Mutating a minibinder against a URO-D domain protein

The target is a uroporphyrinogen decarboxylase (URO-D) domain-containing protein from Planctomycetia.

Target sequence: MTATVDGGTSRNWLATKRLMLTEPDTWHELMGRLARTISRYLLAQFDAGADAVQVFDSWVGCLGPEHYREFVLPHSRAVLEAVADRGPVIHFAAGNPTLLPLAAEAGGTVMGIDWRIDLDDAWQRVGEDRAVQGNLDPAVLHTTPEVVRQRTLDVLARAGGRPGHIMNLGHGILPQTPVENVLELIATVKAAG

Starting minibinder: MTLEEVVKKLAEETGGRPFVFDMPEYDGDYRAVLVLLMKPEDVEVYLVYVDKNDNVLRKTQIL

Here is the predicted structure of the unmutated complex.
Amino acid sequence: MTATVDGGTSRNWLATKRLMLTEPDTWHELMGRLARTISRYLLAQFDAGADAVQVFDSWVGCLGPEHYREFVLPHSRAVLEAVADRGPVIHFAAGNPTLLPLAAEAGGTVMGIDWRIDLDDAWQRVGEDRAVQGNLDPAVLHTTPEVVRQRTLDVLARAGGRPGHIMNLGHGILPQTPVENVLELIATVKAAG
Amino acid sequence: MTLEEVVKKLAEETGGRPFVFDMPEYDGDYRAVLVLLMKPEDVEVYLVYVDKNDNVLRKTQIL
């Protein structure tokens, strides 16, 4: 079912979940082939001179941990392992902080953290010996320079000066993002460090 | 062409088995759909934009 929202705004991914739950062998075959295709694509990016690559699991937030472990984790691991020795890999599993320990288990040199969890809590969940990237809410970049500065400082304070934190200094910028706000983000990070 | 017709055409052109993934929270004017074509050695992935009547507005291969 190409689930049409019948008056709600829920992201339930019913057709996807139905496939994985009722035809698990087909699901794993599809996901396994997709993982190989993505791995070849990411290796080609490194061959073309990329300094790092990102792996986004943008849809997994709709899954609980048990279903993530069974249906997603093996395939994410396959991709992440295929490229692990070529350079830094940012692994970004958006939308559901309860999945962070499992996403970290799949791999990634750097774990991407979105705004739905406080940075220090997220870091504890992925393992404090791992690098993390994030997690300023991108909506902040559409406000004022003063708000950008203060909210950037809030994120940096949660990072606590610990090595291995990458402030997102350009990731997620939209064409309509005010330049002065991007510059304020950069200035705030430089001044703090 | 409708989404169903585009999916059938892609399946014929690629020889792949189609799988369709919908994003139900897209905006009110149109929505995005991923169409995966499973082939023996790889998967081709298309991003397809459709209107509320399931007519395809745009199709782009992304993998």

Every structure and outcome below is a computed prediction, not a laboratory measurement.

Design 1. The p.Pro40Thr mutation is predicted to be about neutral for binding. Pro40 sits in a binder loop and only grazes target Arg33, as does threonine. The rigid proline ring therefore seems dispensable here. The starting sequence remains the working design.

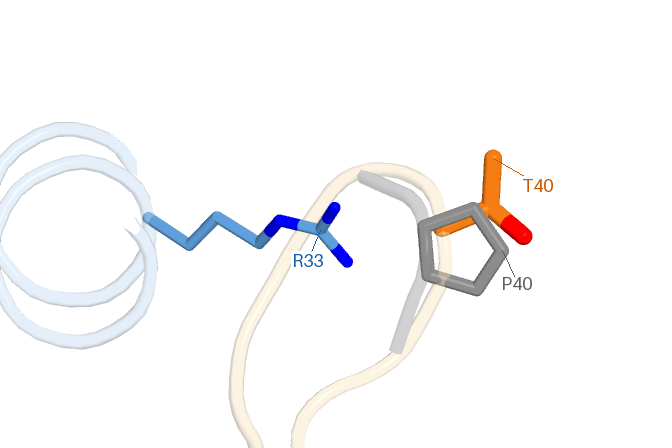
The p.Pro40Thr site beside target Arg33, with the old side chain in gray, the new one in orange and the target in blue. Here and below, any dashes link polar atoms that lie close in one sampled model; the discussion ignores those that don't recur across predictions.

Design 2. Given p.Phe21Tyr/p.Lys39Arg, the binder is expected to bind worse. Its first-strand Phe21 rests against target Thr16, Trp27 and Leu30, and its second-strand Lys39 makes a backbone hydrogen bond to target Arg33. The variant cannot be placed reliably. Tyrosine's hydroxyl may suit that largely nonpolar patch poorly, but either mutation could be responsible.

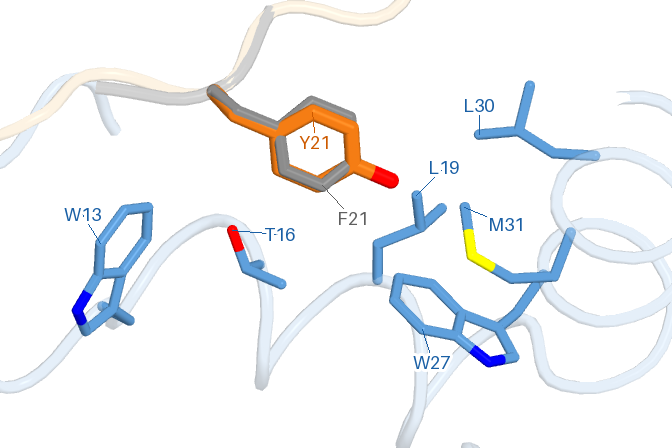
The p.Phe21Tyr mutation, overlaid on the earlier pose, near target Thr16, Trp27 and Leu30.

Design 3. The p.Phe21His/p.Glu25Lys variant is dropped, with weaker predicted binding. Histidine offers a smaller, more polar ring to target Trp27 and Leu30, while lysine reverses the charge of a binder loop residue that has no stable target contact. Poorer hydrophobic packing is plausible, though no dependable pose emerges to show it.

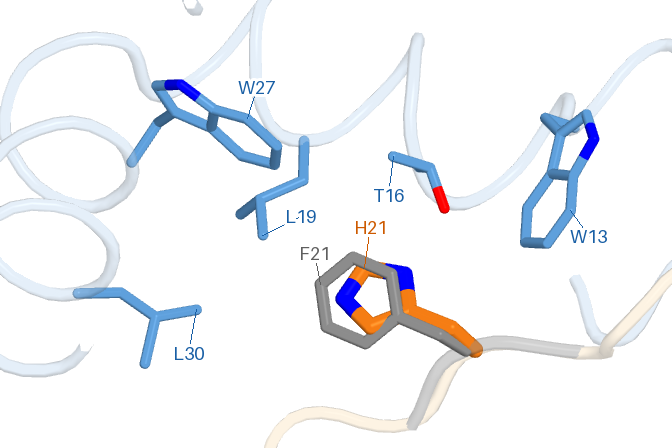
The p.Phe21His mutation, overlaid on the earlier pose, near target Thr16, Trp27 and Leu30.

Design 4. For p.Glu25Trp/p.Val43Met, the prediction is reduced binding. Val43, on the binder's third strand, lies against target Arg33 and Leu34 and makes a backbone hydrogen bond to target Thr37. The longer methionine might crowd this close approach. However, the variant's placement is uncertain, and the bulky loop tryptophan may also contribute.

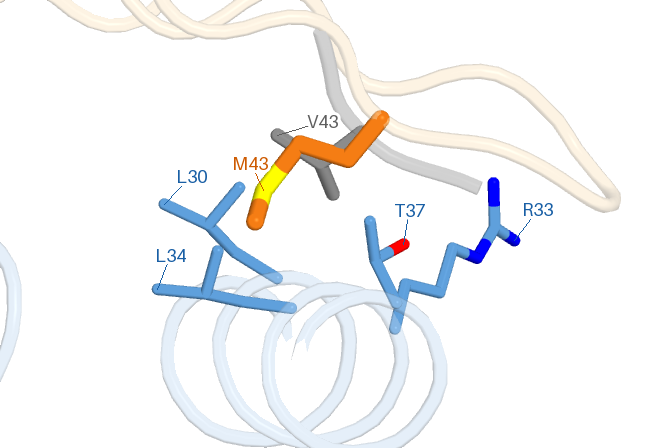
The p.Val43Met mutation, overlaid on the earlier pose, with target Arg33, Leu34 and Thr37.

Design 5. According to the prediction, p.Asp22Pro/p.Asp42Glu makes the binder far better at holding the target. On its first strand, Asp22 has no lasting contact, whereas proline brushes target Thr16. On its third, Glu42 skims target Thr37 and Arg40 just as aspartate does. These light contacts do not explain so large a gain, although proline may help by restricting the backbone. Both mutations enter the working design.

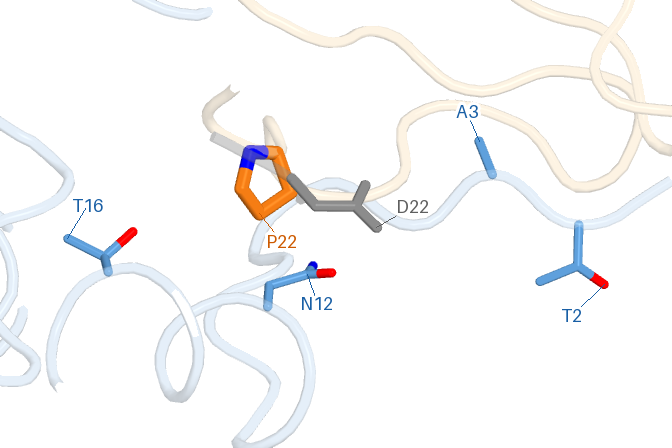
The p.Asp22Pro site with target Thr2, Ala3, Asn12 and Thr16.

Design 6. The p.Phe21Ile/p.Lys39Gly change greatly hurts predicted binding. It removes the aromatic ring lying against target Thr16, Trp27 and Leu30, and puts flexible glycine where the binder hydrogen-bonds to target Arg33. Either could loosen the interface, and the variant has no reliable pose to distinguish them.

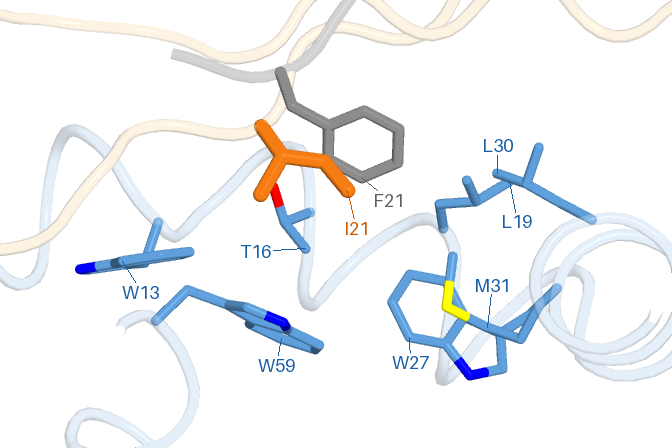
The p.Phe21Ile site amid target Thr16, Trp27, Leu30 and Trp59.

Design 7. If the binder receives p.Pro22Asp/p.Pro40Asp, it is expected to bind far worse. Prolines that lightly touch target Thr16 and Arg33 give way to more flexible, charged residues, and the binding arrangement becomes uncertain. This fits a useful role for binder Pro22, but the second mutation prevents a firm assignment.

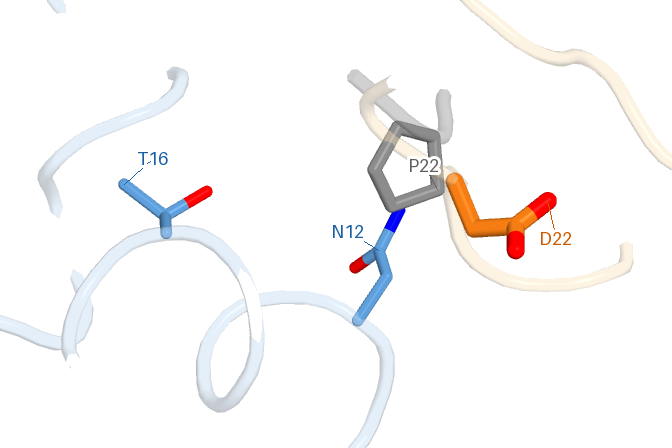
The p.Pro22Asp site beside target Asn12 and Thr16.

Design 8. The p.Phe21Ile variant is set aside, with far weaker computed binding. The binder shifts, and its isoleucine meets target Trp13 instead of the Thr16, Trp27 and Leu30 patch. Because the mutation comes alone, it accounts for the loss. In this working design, a shorter, branched side chain apparently cannot stand in for the flat ring.

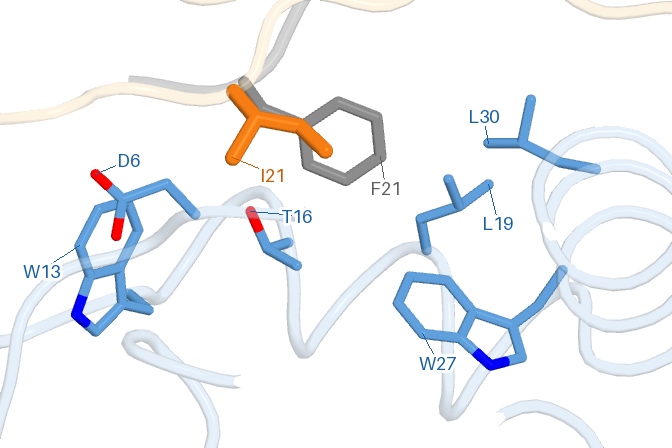
The p.Phe21Ile site with target Trp13, Thr16, Trp27 and Leu30.

Design 9. For p.Gly28Glu, the predicted effect on binding is negligible. Neither glycine nor glutamate at this binder loop position keeps a contact with the target, which probably explains why the added size and charge are tolerated. The working design is unchanged.

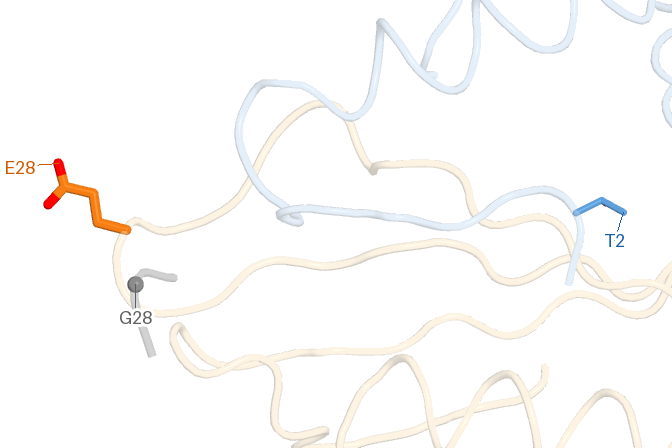
The p.Gly28Glu site, shown with target Thr2.

Design 10. In the model, p.Glu25Tyr/p.Glu42Asp leaves the binder far worse at holding the target. In the working design, binder Glu25 forms a salt bridge with target Arg11. Uncharged tyrosine cannot replace it and only grazes target Thr4, Gly8 and Thr9. Binder Asp42 gains a salt bridge to target Arg40, but the pose shifts and binder Glu41 loses its backbone hydrogen bond to that arginine. The new charge pair apparently fails to offset these losses.

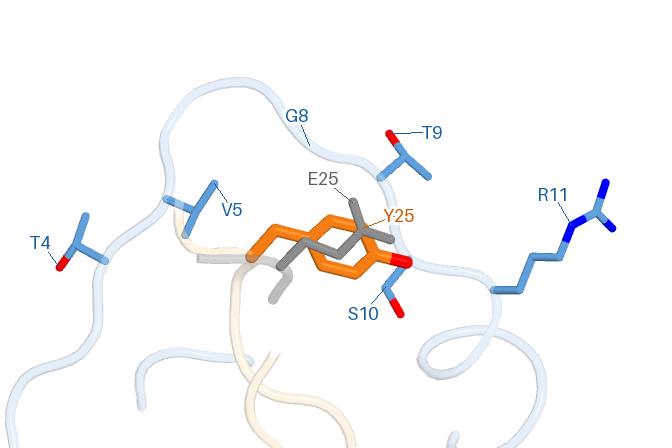
The p.Glu25Tyr site near target Thr4, Gly8, Thr9 and Arg11.

Design 11. The p.Lys39Met/p.Val43Ser change is predicted to hurt binding severely. Both original residues make backbone hydrogen bonds, to target Arg33 and Thr37 respectively. Small, polar serine would supply less of valine's packing against target Arg33 and Leu34. With no trustworthy pose, however, its effect cannot be separated from methionine's.

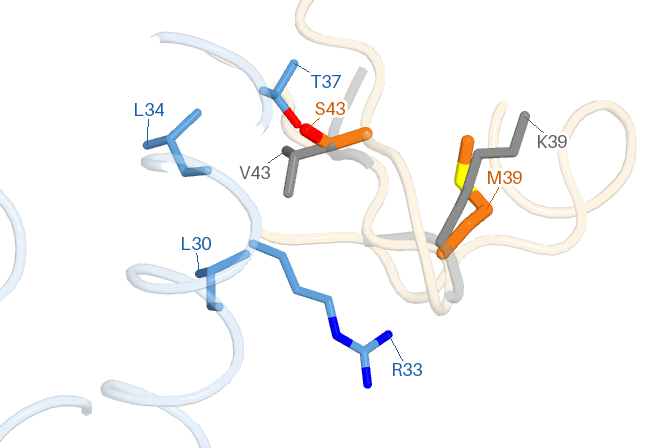
The p.Lys39Met/p.Val43Ser pair, overlaid on the earlier pose, with target Leu30, Arg33, Leu34 and Thr37.

Design 12. Given p.Phe19Trp/p.Tyr26Glu, the binder is expected to bind much more weakly. Its first-strand Phe19 nestles against target Leu19, Thr26 and Leu30, while its loop Tyr26 just reaches target Ala3. Tryptophan may be too large for the phenylalanine site, but the variant's position is unresolved and the added charge could also matter.

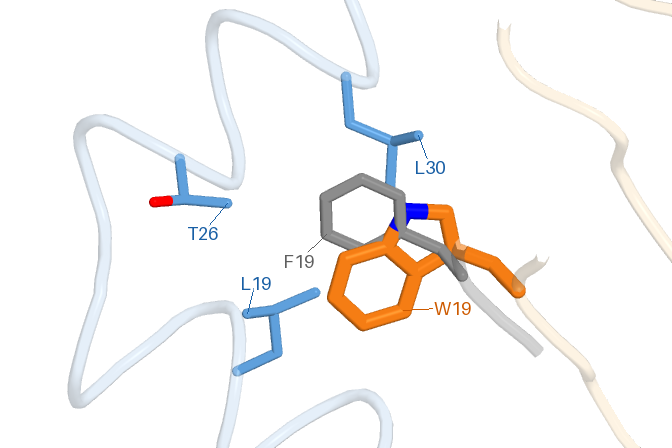
The p.Phe19Trp site with target Leu19, Thr26 and Leu30.

Design 13. The p.Arg17Asn/p.Phe21Ile variant is discarded, with far poorer predicted binding. Arg17, on the binder's first strand, only brushes target Glu23 and Thr26 in the working design, and the variant cannot be placed with confidence. Losing the ring against target Trp27 and Leu30 could suffice, as in design 8, so little is learned about asparagine.

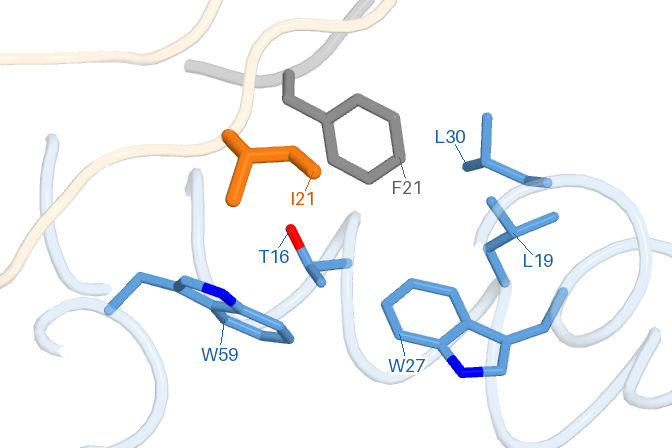
The p.Phe21Ile site among target Thr16, Leu19, Trp27, Leu30 and Trp59.

Design 14. For p.Asp29Tyr/p.Pro40Tyr, the prediction is sharply reduced binding. Both sites lie in binder loops: Asp29 has no persistent target contact, and Pro40 lightly touches target Arg33. These contacts do not explain the loss, and no clear pose emerges. Since threonine is tolerated in design 1, added aromatic bulk at either site seems a likelier cause than losing proline.

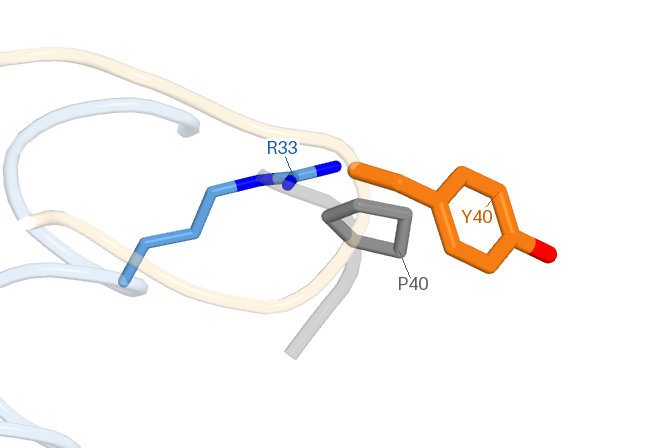
The p.Pro40Tyr site beside target Arg33.

Design 15. According to the prediction, p.Lys39Gly weakens the binder's hold. Glycine keeps the backbone hydrogen bond to target Arg33, but binder Glu41 loses its backbone bond to target Arg40, while binder Glu42 gains a salt bridge there. Added flexibility may disturb the neighboring loop. As in design 10, this exchange at target Arg40 accompanies a poorer result.

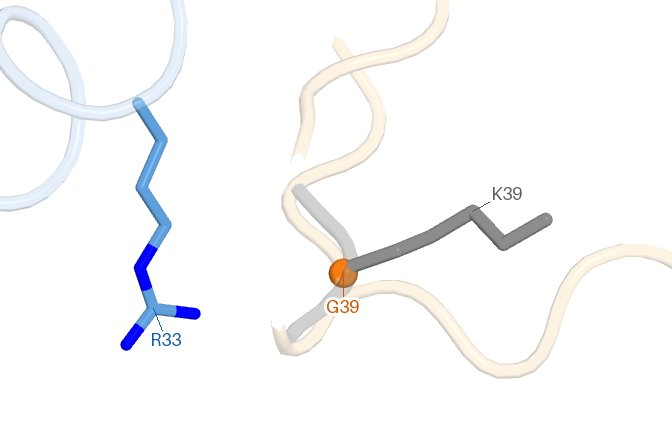
The p.Lys39Gly site beside target Arg33.

Design 16. The p.Tyr26Gly/p.Tyr30Trp change helps predicted binding. Glycine gives up the binder loop's faint contact with target Ala3, and neither aromatic residue at second-strand position 30 steadily touches the target. Direct contacts thus leave the gain unexplained, though the binder's own shape or packing may change. Both mutations join the working design.

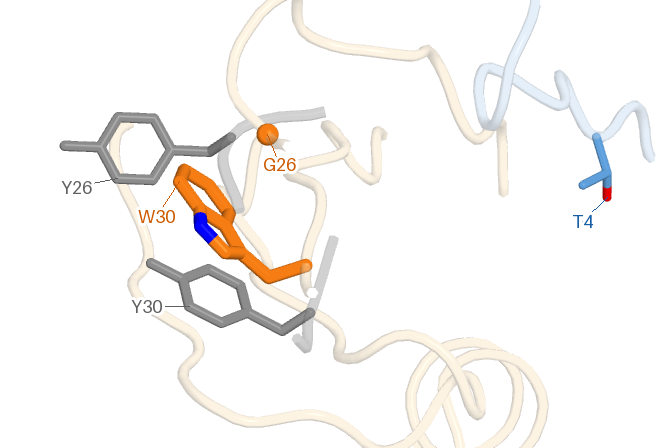
The p.Tyr26Gly/p.Tyr30Trp pair, shown with target Thr4.

Design 17. With p.Phe21Glu/p.Glu42Ala, the binder is expected to bind far worse. In the working design, its Phe21 now lies against target Leu19, Trp27 and Leu30. The variant adopts a different pose, where Glu21 leans on target Arg33 and hydrogen-bonds to target Thr37. Binder position 42 trades glancing contacts with target Thr37 and Arg40 for ones with Phe56 and Ser58. The cost of burying a charge in a hydrophobic patch plausibly drives the rearrangement.

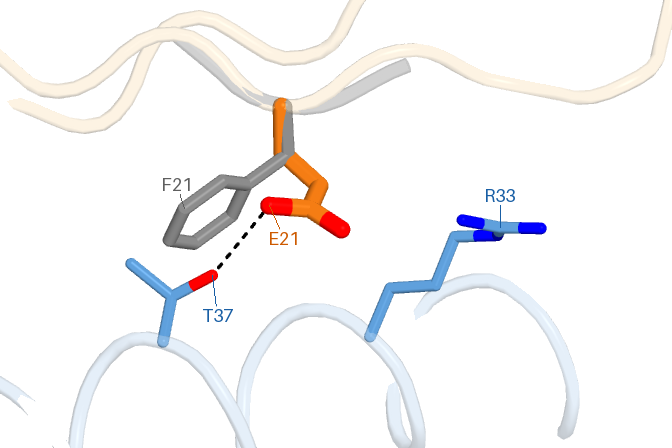
The p.Phe21Glu site with target Arg33 and Thr37, the earlier binder overlaid on the new pose.

Design 18. The p.Phe21Ile variant is kept, with better predicted binding. Isoleucine packs against target Trp59 instead of Leu19, Trp27 and Leu30, and binder Pro24 gains contact with target Ser58. The same mutation is strongly unfavorable in design 8, which differs only in lacking p.Tyr26Gly/p.Tyr30Trp. That pair may let this part of the binder settle against the target loop, where a branched hydrophobic residue fits.

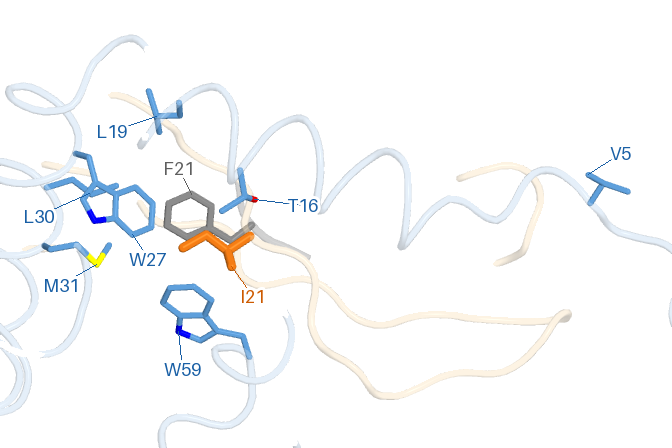
The p.Phe21Ile site with target Leu19, Trp27, Leu30 and Trp59.

Design 18 is the best overall, with a confidently modelled interface and far better predicted binding than the start. It carries p.Phe21Ile/p.Asp22Pro/p.Tyr26Gly/p.Tyr30Trp/p.Asp42Glu.

Final sequence: MTLEEVVKKLAEETGGRPFVIPMPEGDGDWRAVLVLLMKPEEVEVYLVYVDKNDNVLRKTQIL

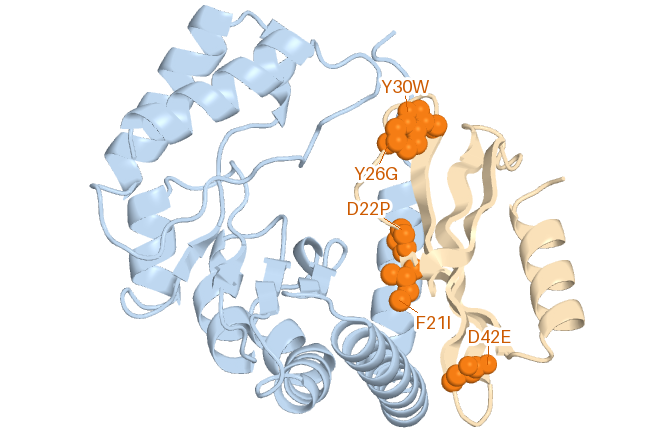
The final complex, with the target in pale blue, the binder in pale orange and side chains that differ from the start as orange spheres.

The predictions favor a binder whose strands lay hydrophobic side chains across the target's helical surface. Binder Phe19, Leu36, Met38 and Val43 gather around target Leu30, and binder Leu63 covers target Thr37 and Tyr41. Backbone hydrogen bonds link binder Lys39, Glu41 and Val43 to target Arg33, Arg40 and Thr37, respectively. In the final model, binder Pro22 also rests on target Trp13, Pro24 on target Ser58, and Arg31 on target Thr9.

At binder position 21, the predictions favor a nonpolar side chain matched to its context: phenylalanine alongside Tyr26 and Tyr30, but isoleucine alongside Gly26 and Trp30. They also favor binder Pro22 and Glu42 as a pair. They disfavor glycine at binder position 39 and changes that cost Glu41 its backbone bond. More tentatively, because the evidence comes from paired mutations, they argue against polar or charged residues at binder position 21, a larger ring at 19, and methionine or serine at 43.